The target is a GFA family protein from Pseudomonadota.

Target sequence: MTAAETTPTFEGGCLCGAVRYRFDGLPLSSSNCFCRSCRLASGATPVGWVVVARQHFRWLQGAPALFNSSPGVTRGFCARCGSPLSYQHADSPGEIELTTGTLDEPDRCPPTREIFHADRVAWAPSDAQLPHHAHGSSEPPLPG

Starting antibody Fv, with heavy and light chains each numbered sequentially: VH: QVQLQESGPGLVAPSQSLSITCTVSGFSLKRSIINWVRQPPGKGLEWLGMIDAVGSADYNSALKSRLSISKDNSKSQVFLKMNSLHTDDTARYYCARSRYNGLLYWGQGTTLTVSS VL: DIVLTQSPASLSASVGETVTITCRASGNINGKLAWYQQKQGKSPQLLVYSASELVDGVPSRFSGSGSGTQYSLKINSLQPEDFGSYYCQHSKNYPSTFGGGTKLEIK

The predicted pose of the binder on its target:
């Protein structure tokens, strides 16, 4: 196959099918987030996120309803069925994050780190094989 | 290849019930929204209803007391049922898959004639 | 329910002319409008979605525009294959509705 290497494609969407998305190429990163805001926005802990370059992302069906949960932060969800779908921060305008659990094939994007580990609910399982960041991924992981 | 194909009884007497099956292939029915549309002879398109990925349906307001849409993901089939048929229900019936907020893929349609 | 009013109901035009078909919604549909072409005896085909986005393979002589309650489909330099019926449809909410259609005939 010489028409350039086949770029992997990923699709996902909400429970009811009203909102669908696609991105091309591997995610820039994949994390499990233990923060309070993600827990309350989804009703789950942790919440998986894949970070994608906006230039490789598009909505295929519908569009999410939007909630500005804090200055610069916009969370997207399906207005018909409630599925939490996306996260965007104004400080990273070239990126969009999608909930890993809404991918059609979530096993293709396993998490490679845990973030906001300091906020973890005490009974929530943690993967000892992954780096644990007390807060955001820009901080060094917790010692071993 | 995405395909949709309608099959139905062709001719039905007034006051009887209609059942049309839409058989699909080439895409994941369980993740998709399927619409039903009809077109009386020489007339425009009329949206009848839809069924979402989890089996929740919405209907044309004027017809909803007579319509039921259901599906079987394991058979890749969507069903349209209509009760208490009138001659005015004579039309070509289509199923169509939503994508991009439009009906991107259509079946060829099946004709229903309601006649004594 | 949102009602879509298409105009004109019929239109005669010659090859090479430019025509515009309009679709007015009874409430704001926020750009959630699609346009379809239907040739005699065939299933409808989606031309435009989200008011202005062309489906892949649709000739660039077709263009959609509009916002709020008022939308248009423009066909530049008509070709023989463009004659047929045109419908708008909204996807703002359920129930969805179609416009009444526009028959485009050769003059």
């Amino acid at each position: 196959m010489t028409a350039a290497e086949t770029t992997p494609t990923f699709e996902g969407g909400c429970l009811c099918g009203a909102v669908r998305y696609r991105f091309d190429g591997l995610p820039l990163s994949s994390s499990n987030c233990f923060c309070r805001s993600c827990r309350l926005a989804s009703g789950a802990t942790p919440v998986g996120w894949v970070v994608v370059a906006r230039q490789h992302f598009r909505w295929l069906q519908g569009a999410p309803a939007l909630f500005n949960s804090s200055p610069g932060v916009t969370r997207g969800f399906c207005a018909r069925c409630g599925s939490p779908l996306s996260y965007q921060h104004a400080d990273s305008p070239g990126e969009i994050e999608l909930t890993t659990g809404t991918l059609d094939e979530p096993d293709r994007c396993p998490p490679t780190r845990e973030i906001f580990h300091a906020d973890r609910v005490a009974w929530a399982p943690s993967d000892a094989q992954l780096p644990h960041h007390a807060h955001g991924s820009s901080e060094p992981p917790l010692p071993g | 290849q995405v395909q949709l194909q309608e099959s139905g009884p062709g001719l039905v007497a007034p006051s009887q019930s209609l059942s049309i099956t839409c058989t699909v292939s080439g895409f994941s029915l369980k993740r998709s929204i399927i619409n039903w549309v009809r077109q009386p002879p020489g007339k425009g398109l009329e949206w009848l209803g839809m069924i979402d990925a989890v089996g929740s349906a919405d209907y044309n307001s004027a017809l909803k007391s007579r319509l039921s849409i259901s599906k079987d993901n394991s058979k890749s089939q969507v069903f349209l049922k209509m009760n208490s048929l009138h001659t005015d229900d004579t039309a070509r019936y289509y199923c169509a898959r939503s994508r991009y907020n439009g009906l991107l893929y259509w079946g060829q349609g099946t004709t229903l004639t309601v006649s004594s | 329910d949102i009602v879509l009013t298409q105009s004109p109901a019929s239109l005669s035009a010659s090859v090479g002319e430019t025509v515009t078909i309009t679709c007015r919604a009874s409430g704001n549909i926020n750009g959630k409008l699609a346009w379809y072409q239907q040739k005699q005896g065939k299933s409808p085909q989606l031309l435009v979605y989200s008011a202005s986005e062309l489906v892949d393979g649709v000739p660039s002589r077709f263009s959609g525009s509009g916002s709020g309650t008022q939308y248009s489909l423009k066909i530049n330099s008509l070709q023989p294959e463009d004659f047929g019926s045109y419908y708008c449809q909204h996807s703002k909410n359920y129930p969805s509705t179609f416009g009444g259609g526009t028959k485009l005939e050769i003059k």

All structures and binding changes described here are computed predictions, not experimental observations.

Problem 1. Heavy V54 rests against target L15, and heavy S98 grazes target Q61. Is the interaction likely to be reinforced by heavy V54A and S98D?

Solution. No, it is predicted to be badly undermined, and the starting design remains the parent. The variant has no reliable modelled pose. Alanine may cover too little of L15, or aspartate may bury an unpaired charge.

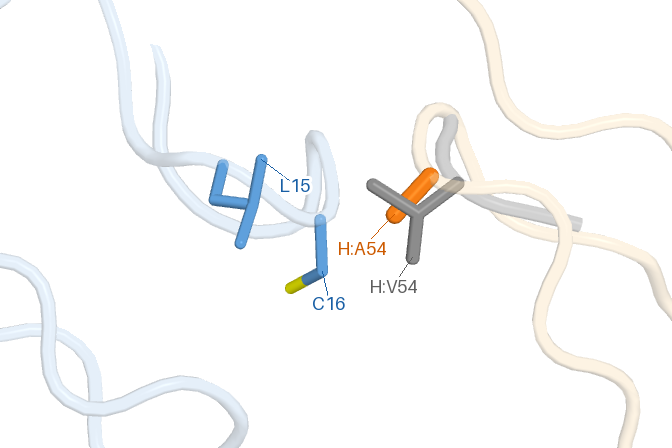
Heavy V54A beside target L15 and C16, with the old side chain gray, the new one orange and target residues blue. Each close-up shows one of several predicted models, with close polar atoms joined by dashes; the text goes by what most predictions agree on, which may be fewer bonds.

Problem 2. Heavy I33 lies on target G17 and A18. Heavy D52 touches target C16 and forms a salt bridge with target R80, which heavy S56 brushes. Would heavy I33F, D52G and S56K make a stronger or weaker binder?

Solution. Much weaker in the prediction, so the parent stays. No clear pose emerges, but removing an acid and adding a lysine near the positive R80 plausibly trades attraction for repulsion.

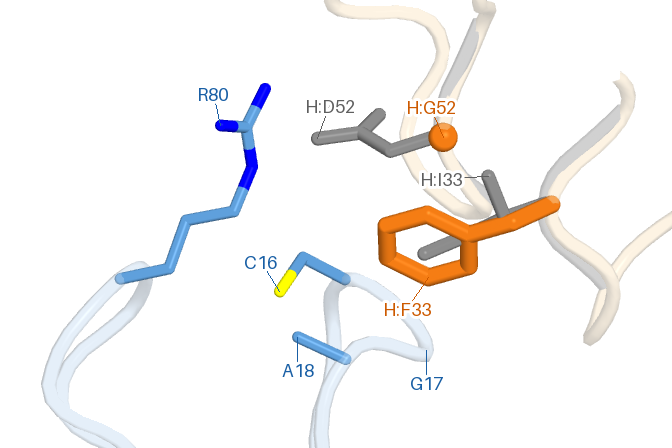
Heavy I33F and D52G overlaid on the parent's pose, with target C16, G17, A18 and R80.

Problem 3. Heavy V54 contacts target L15. Heavy Y100 leans on target L60 and makes backbone hydrogen bonds to L60 and Q61, while heavy N101 bonds to target Q61 and G62. Would heavy V54W, Y100L and N101M disrupt binding?

Solution. Yes, severe disruption is predicted, and the parent is kept. The variant cannot be placed with confidence. Tryptophan may be too bulky beside L15, and methionine cannot reproduce asparagine's side-chain hydrogen bonds.

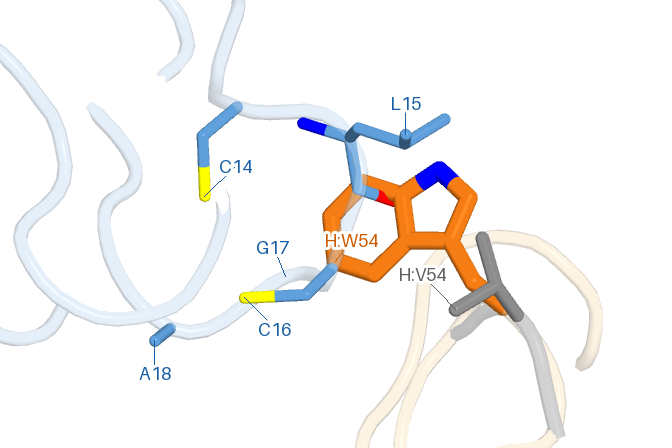
Heavy V54W overlaid on the parent's pose, with target C14 through A18.

Problem 4. Heavy R31 makes a salt bridge and a hydrogen bond with target D104, but lies near the like-charged target R20. Heavy I33 and V54 cover target G17, A18 and L15. Is the heavy R31Y, I33E, V54L variant a stronger or weaker binder than the parent?

Solution. It is computed to be far weaker and is dropped. Its contacts are uncertain, though glutamate seems a poor match for the small, uncharged G17 and A18.

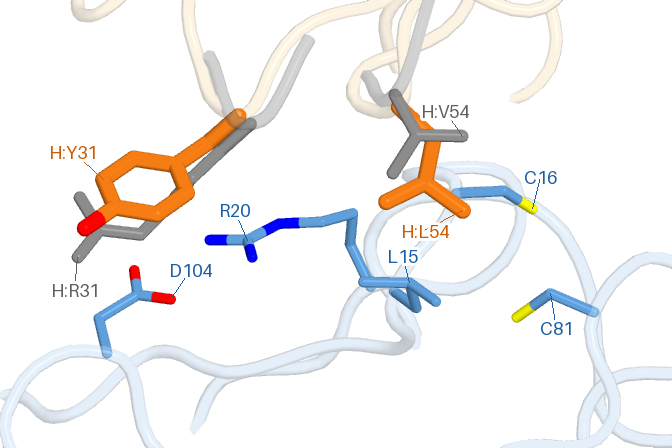
Heavy R31Y and V54L overlaid on the parent's pose, with target L15, C16, R20, C81 and D104.

Problem 5. Heavy A53 nestles against target C16, and heavy Y100 against target L60, each pairing backbones. Heavy R99 forms a salt bridge with target E11. Are heavy A53G, R99Y and Y100V likely to reinforce the interaction?

Solution. No, a large loss is expected, and the parent stands. Without a dependable pose, the cause is open. Glycine may loosen the fit at C16, or branched valine may disturb the pairing with L60.

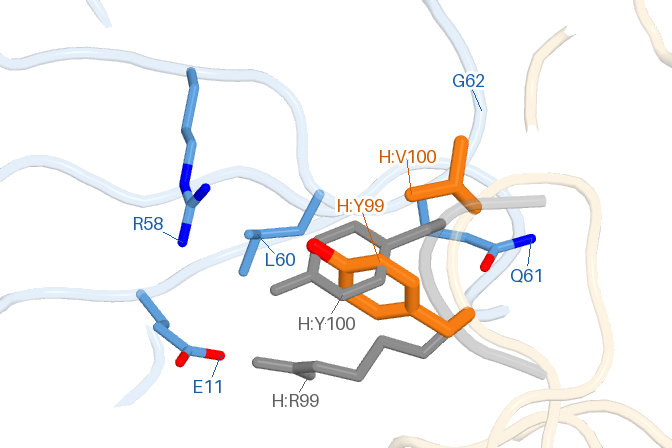
Heavy Y100V and R99Y overlaid on the parent's pose, with target E11, R58, L60, Q61 and G62.

Problem 6. Heavy N101 hydrogen-bonds to target Q61 and the backbone of target G62, while light K32 has no lasting contact. With heavy N101L and light K32Y, would you call the binder stronger or weaker?

Solution. Far weaker, by prediction, so neither is kept. No binding mode stands out. Leucine lacks the amide that reaches G62, a plausible cause, although the light substitution may contribute.

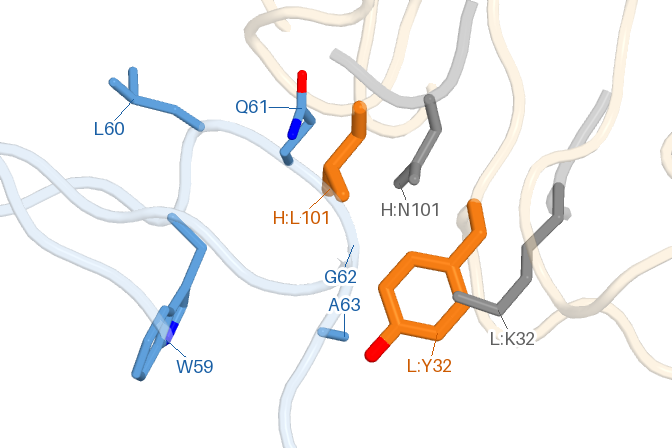
Heavy N101L and light K32Y with target W59 through A63.

Problem 7. Heavy S56 and S98 only skim target R80 and Q61, respectively. Would heavy S56G and S98P disrupt binding?

Solution. Yes, modelled binding falls sharply, and the parent is unchanged. The pose is unresolved, and such faint contacts hardly explain the loss. Glycine's flexibility or proline's rigidity may reshape the binding loops.

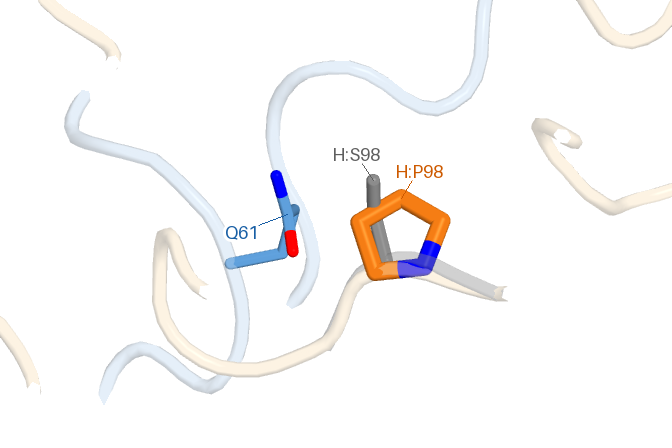
Heavy S98P overlaid on the parent's pose, with target Q61.

Problem 8. Heavy I33 covers target G17 and A18. Heavy D52 meets target C16 and pairs with target R80, which light Y94 grazes. Is the variant with heavy I33V, heavy D52N and light Y94P stronger or weaker than the parent?

Solution. Its predicted binding is much weaker, so it is set aside. No trustworthy pose is found. Even conservative changes may matter here, since asparagine gives up the charge facing R80 and valine offers less surface.

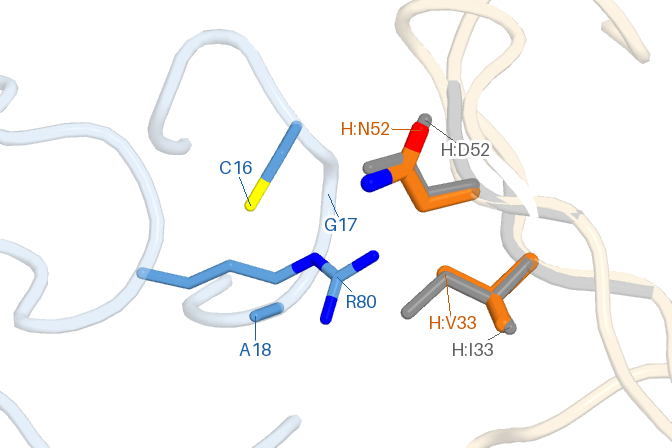
Heavy D52N and I33V overlaid on the parent's pose, with target C16, G17, A18 and R80.

Problem 9. Heavy R31 pairs with target D104 near target R20, and heavy S56 just reaches target R80. Is the interaction likely to be reinforced by heavy R31H and S56D?

Solution. No, it is predicted to suffer greatly, and the parent stays. There are no reliable contacts to explain why. Another acid near heavy D52 and D58 might strain that loop.

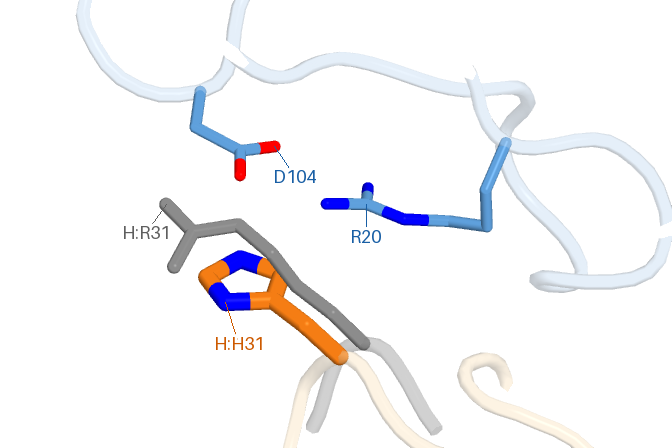
Heavy R31H overlaid on the parent's pose, with target R20 and D104.

Problem 10. Heavy R31 holds target D104 close to target R20, and heavy Y100 lies against target L60. Would heavy R31L and Y100I give a stronger or weaker binder?

Solution. Neither: predicted binding is comparable, and the parent is retained. Heavy L31 only brushes target G17, R20 and D104. Heavy I100 keeps the backbone bond to L60, and heavy N101 gains packing against target Q61. Relief of the repulsion from R20 may offset the lost salt bridge.

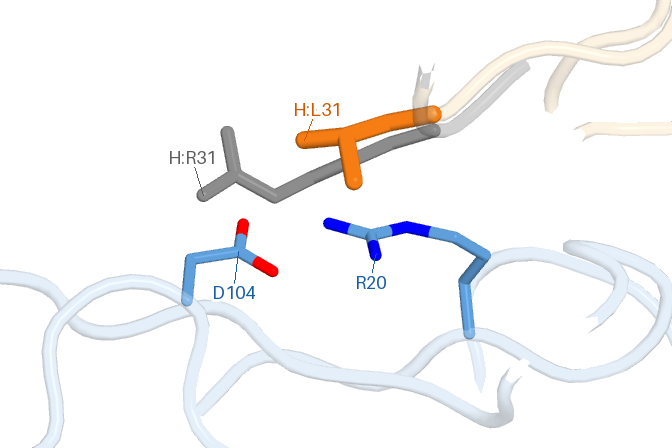
Heavy R31L with target R20 and D104.

Problem 11. Heavy R31 and R99 form salt bridges with target D104 and E11, respectively, while heavy S98 grazes target Q61. Would heavy R31F, S98L and R99M disrupt binding?

Solution. No, they enhance predicted binding, and this variant becomes the parent. Heavy F31 lies against target R20 and D104, heavy L98 against Q61, and heavy M99 against target L60. Heavy D52 also fits more snugly against target R80. Better packing and less repulsion seem to outweigh both lost salt bridges, though no single substitution can be credited.

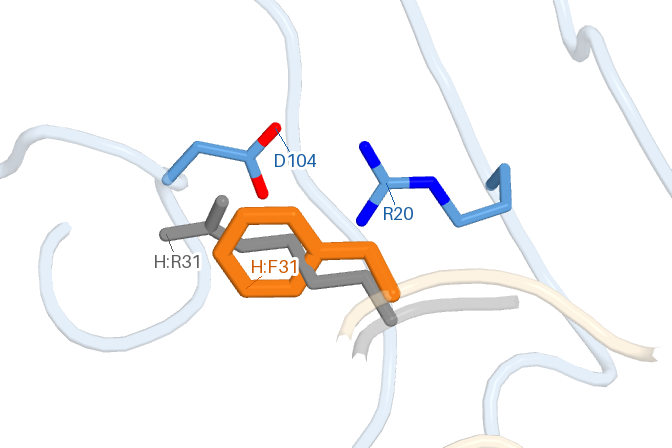
Heavy R31F with target R20 and D104.

Problem 12. Heavy I33 sits on target G17 and A18, and heavy L98 on target Q61. Is the heavy I33R, L98F variant a stronger or weaker binder than the parent?

Solution. Far weaker in the model, so it is discarded. Its placement is uncertain, but either larger side chain could overfill a close fit, and arginine brings charge to a nonpolar contact.

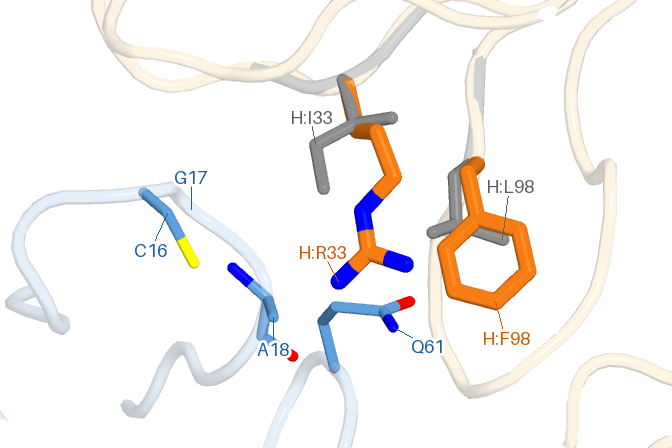
Heavy I33R and L98F overlaid on the parent's pose, with target C16, G17, A18 and Q61.

Problem 13. Heavy N101 bonds to target Q61 and G62, and light Y94 skims target R80. Are heavy N101F and light Y94L likely to reinforce the interaction?

Solution. No, it is expected to be greatly undermined, and the parent holds. No convincing pose results. As in rounds 3 and 6, losing the amide at heavy 101 is a suspect, though never tested alone.

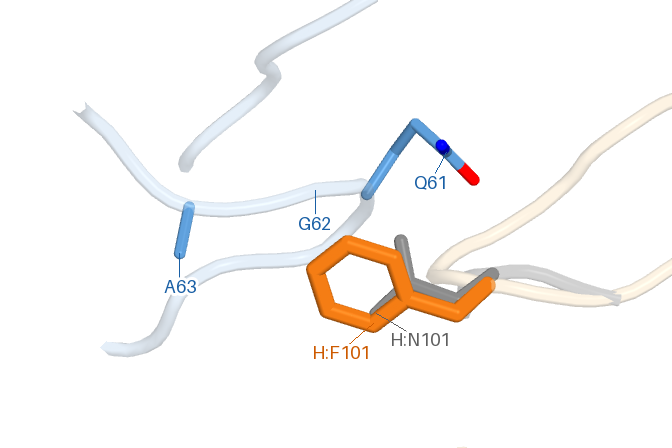
Heavy N101F overlaid on the parent's pose, with target Q61, G62 and A63.

Problem 14. Neither heavy S28 nor light N30 touches the target consistently. If heavy S28K and light N30D were made, would the binder be stronger or weaker?

Solution. Stronger, by prediction, and both pass into the parent. Neither new residue makes a steady contact in this round, so contacts do not explain the gain. Longer-range attraction between heavy K28 and target E105 is one possibility.

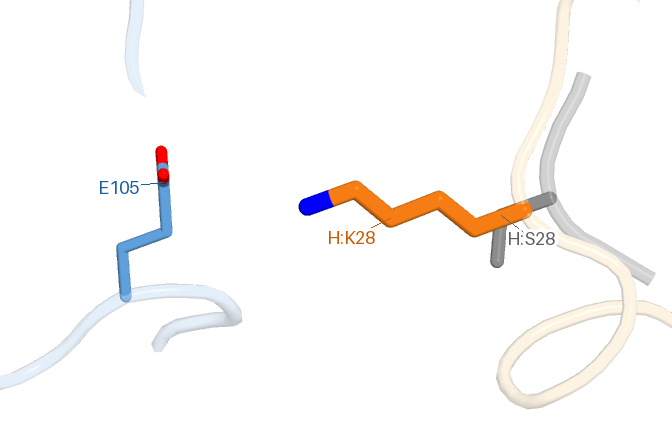
Heavy S28K with target E105.

Problem 15. Heavy D58 forms a salt bridge with target R80, while heavy L104 has no persistent target contact. Would heavy D58I and L104G disrupt binding?

Solution. No, computed binding improves, and both are carried forward. Heavy I58 only grazes R80, heavy F31 loses its packing against target R20, and heavy N101 loses its side-chain bond to target Q61. These losses do not account for the gain. Perhaps heavy D52 is partner enough for R80, and glycine lets the third heavy loop settle more comfortably.

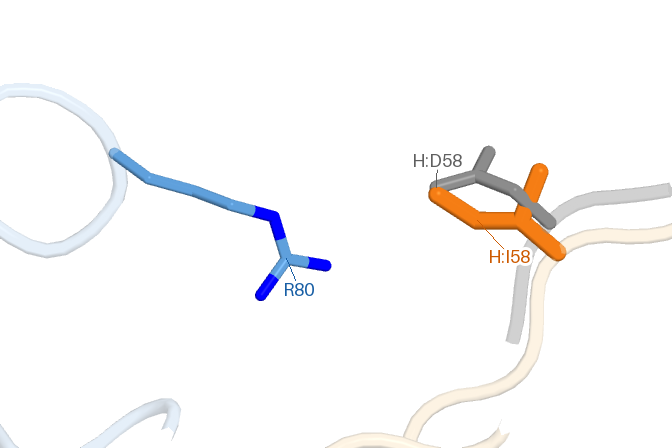
Heavy D58I with target R80.

Problem 16. Heavy F31 rests on target D104, and heavy A53 fits against target C16 with a backbone hydrogen bond. Is the heavy F31K, A53R variant stronger or weaker than the parent?

Solution. It is predicted to bind far more weakly, so the parent stays. Its pose is unreliable. Arginine may not fit alanine's space, and lysine returns a positive charge near target R20.

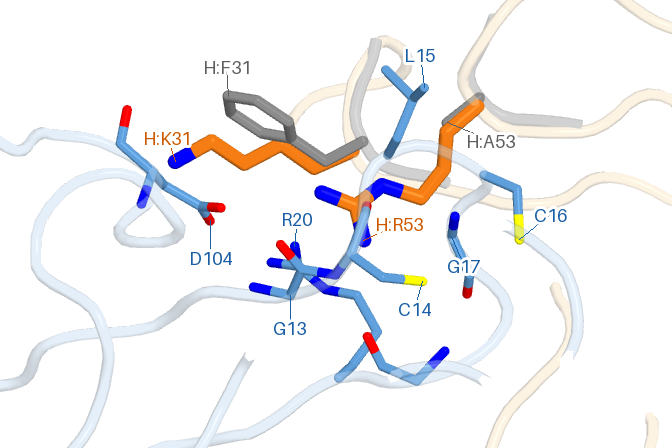
Heavy A53R and F31K overlaid on the parent's pose, with target residues including L15, C16, R20 and D104.

The best design comes from round 15 and is predicted to bind far better than the start. It carries heavy S28K, R31F, D58I, S98L, R99M and L104G, plus light N30D. Its confidently modelled interface includes a salt bridge between heavy K28 and target E105.

Final sequence: VH: QVQLQESGPGLVAPSQSLSITCTVSGFKLKFSIINWVRQPPGKGLEWLGMIDAVGSAIYNSALKSRLSISKDNSKSQVFLKMNSLHTDDTARYYCARLMYNGLGYWGQGTTLTVSS VL: DIVLTQSPASLSASVGETVTITCRASGNIDGKLAWYQQKQGKSPQLLVYSASELVDGVPSRFSGSGSGTQYSLKINSLQPEDFGSYYCQHSKNYPSTFGGGTKLEIK

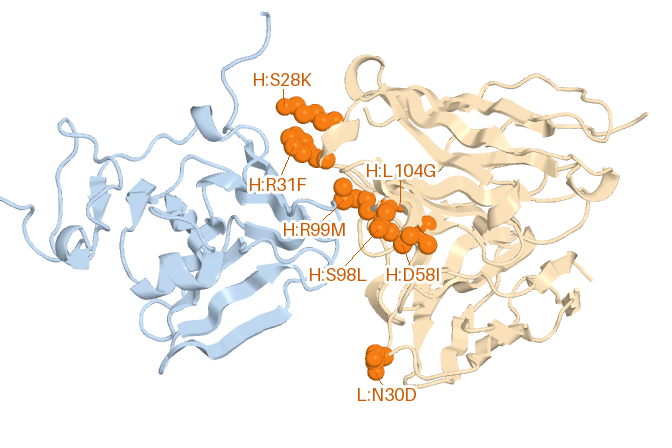
The final complex, with the target pale blue, the binder pale orange and side chains that differ from the start as orange spheres.

The predictions favor an interface carried by the heavy chain, although every preference is inferred from grouped substitutions. Against the target loop from L15 to A18, they favor closely fitted nonpolar side chains: heavy I33, A53 and V54. Target R80 appears to want the acid at heavy 52, while the one at heavy 58 is dispensable. Along target L60 to G62, they favor hydrophobic heavy L98 and M99, backbone hydrogen bonds from heavy 100 and 101, and the amide of heavy N101. Near target D104 and E105, they favor phenylalanine at heavy 31 and lysine at heavy 28.

They argue against charge or extra bulk at heavy 33, resizing heavy 53 or 54, neutralizing heavy 52, proline or aspartate at heavy 98, and hydrophobic replacements for heavy N101. Heavy S56 and light Y94 also seem best left alone, since every variant that changes either is predicted to bind far more weakly.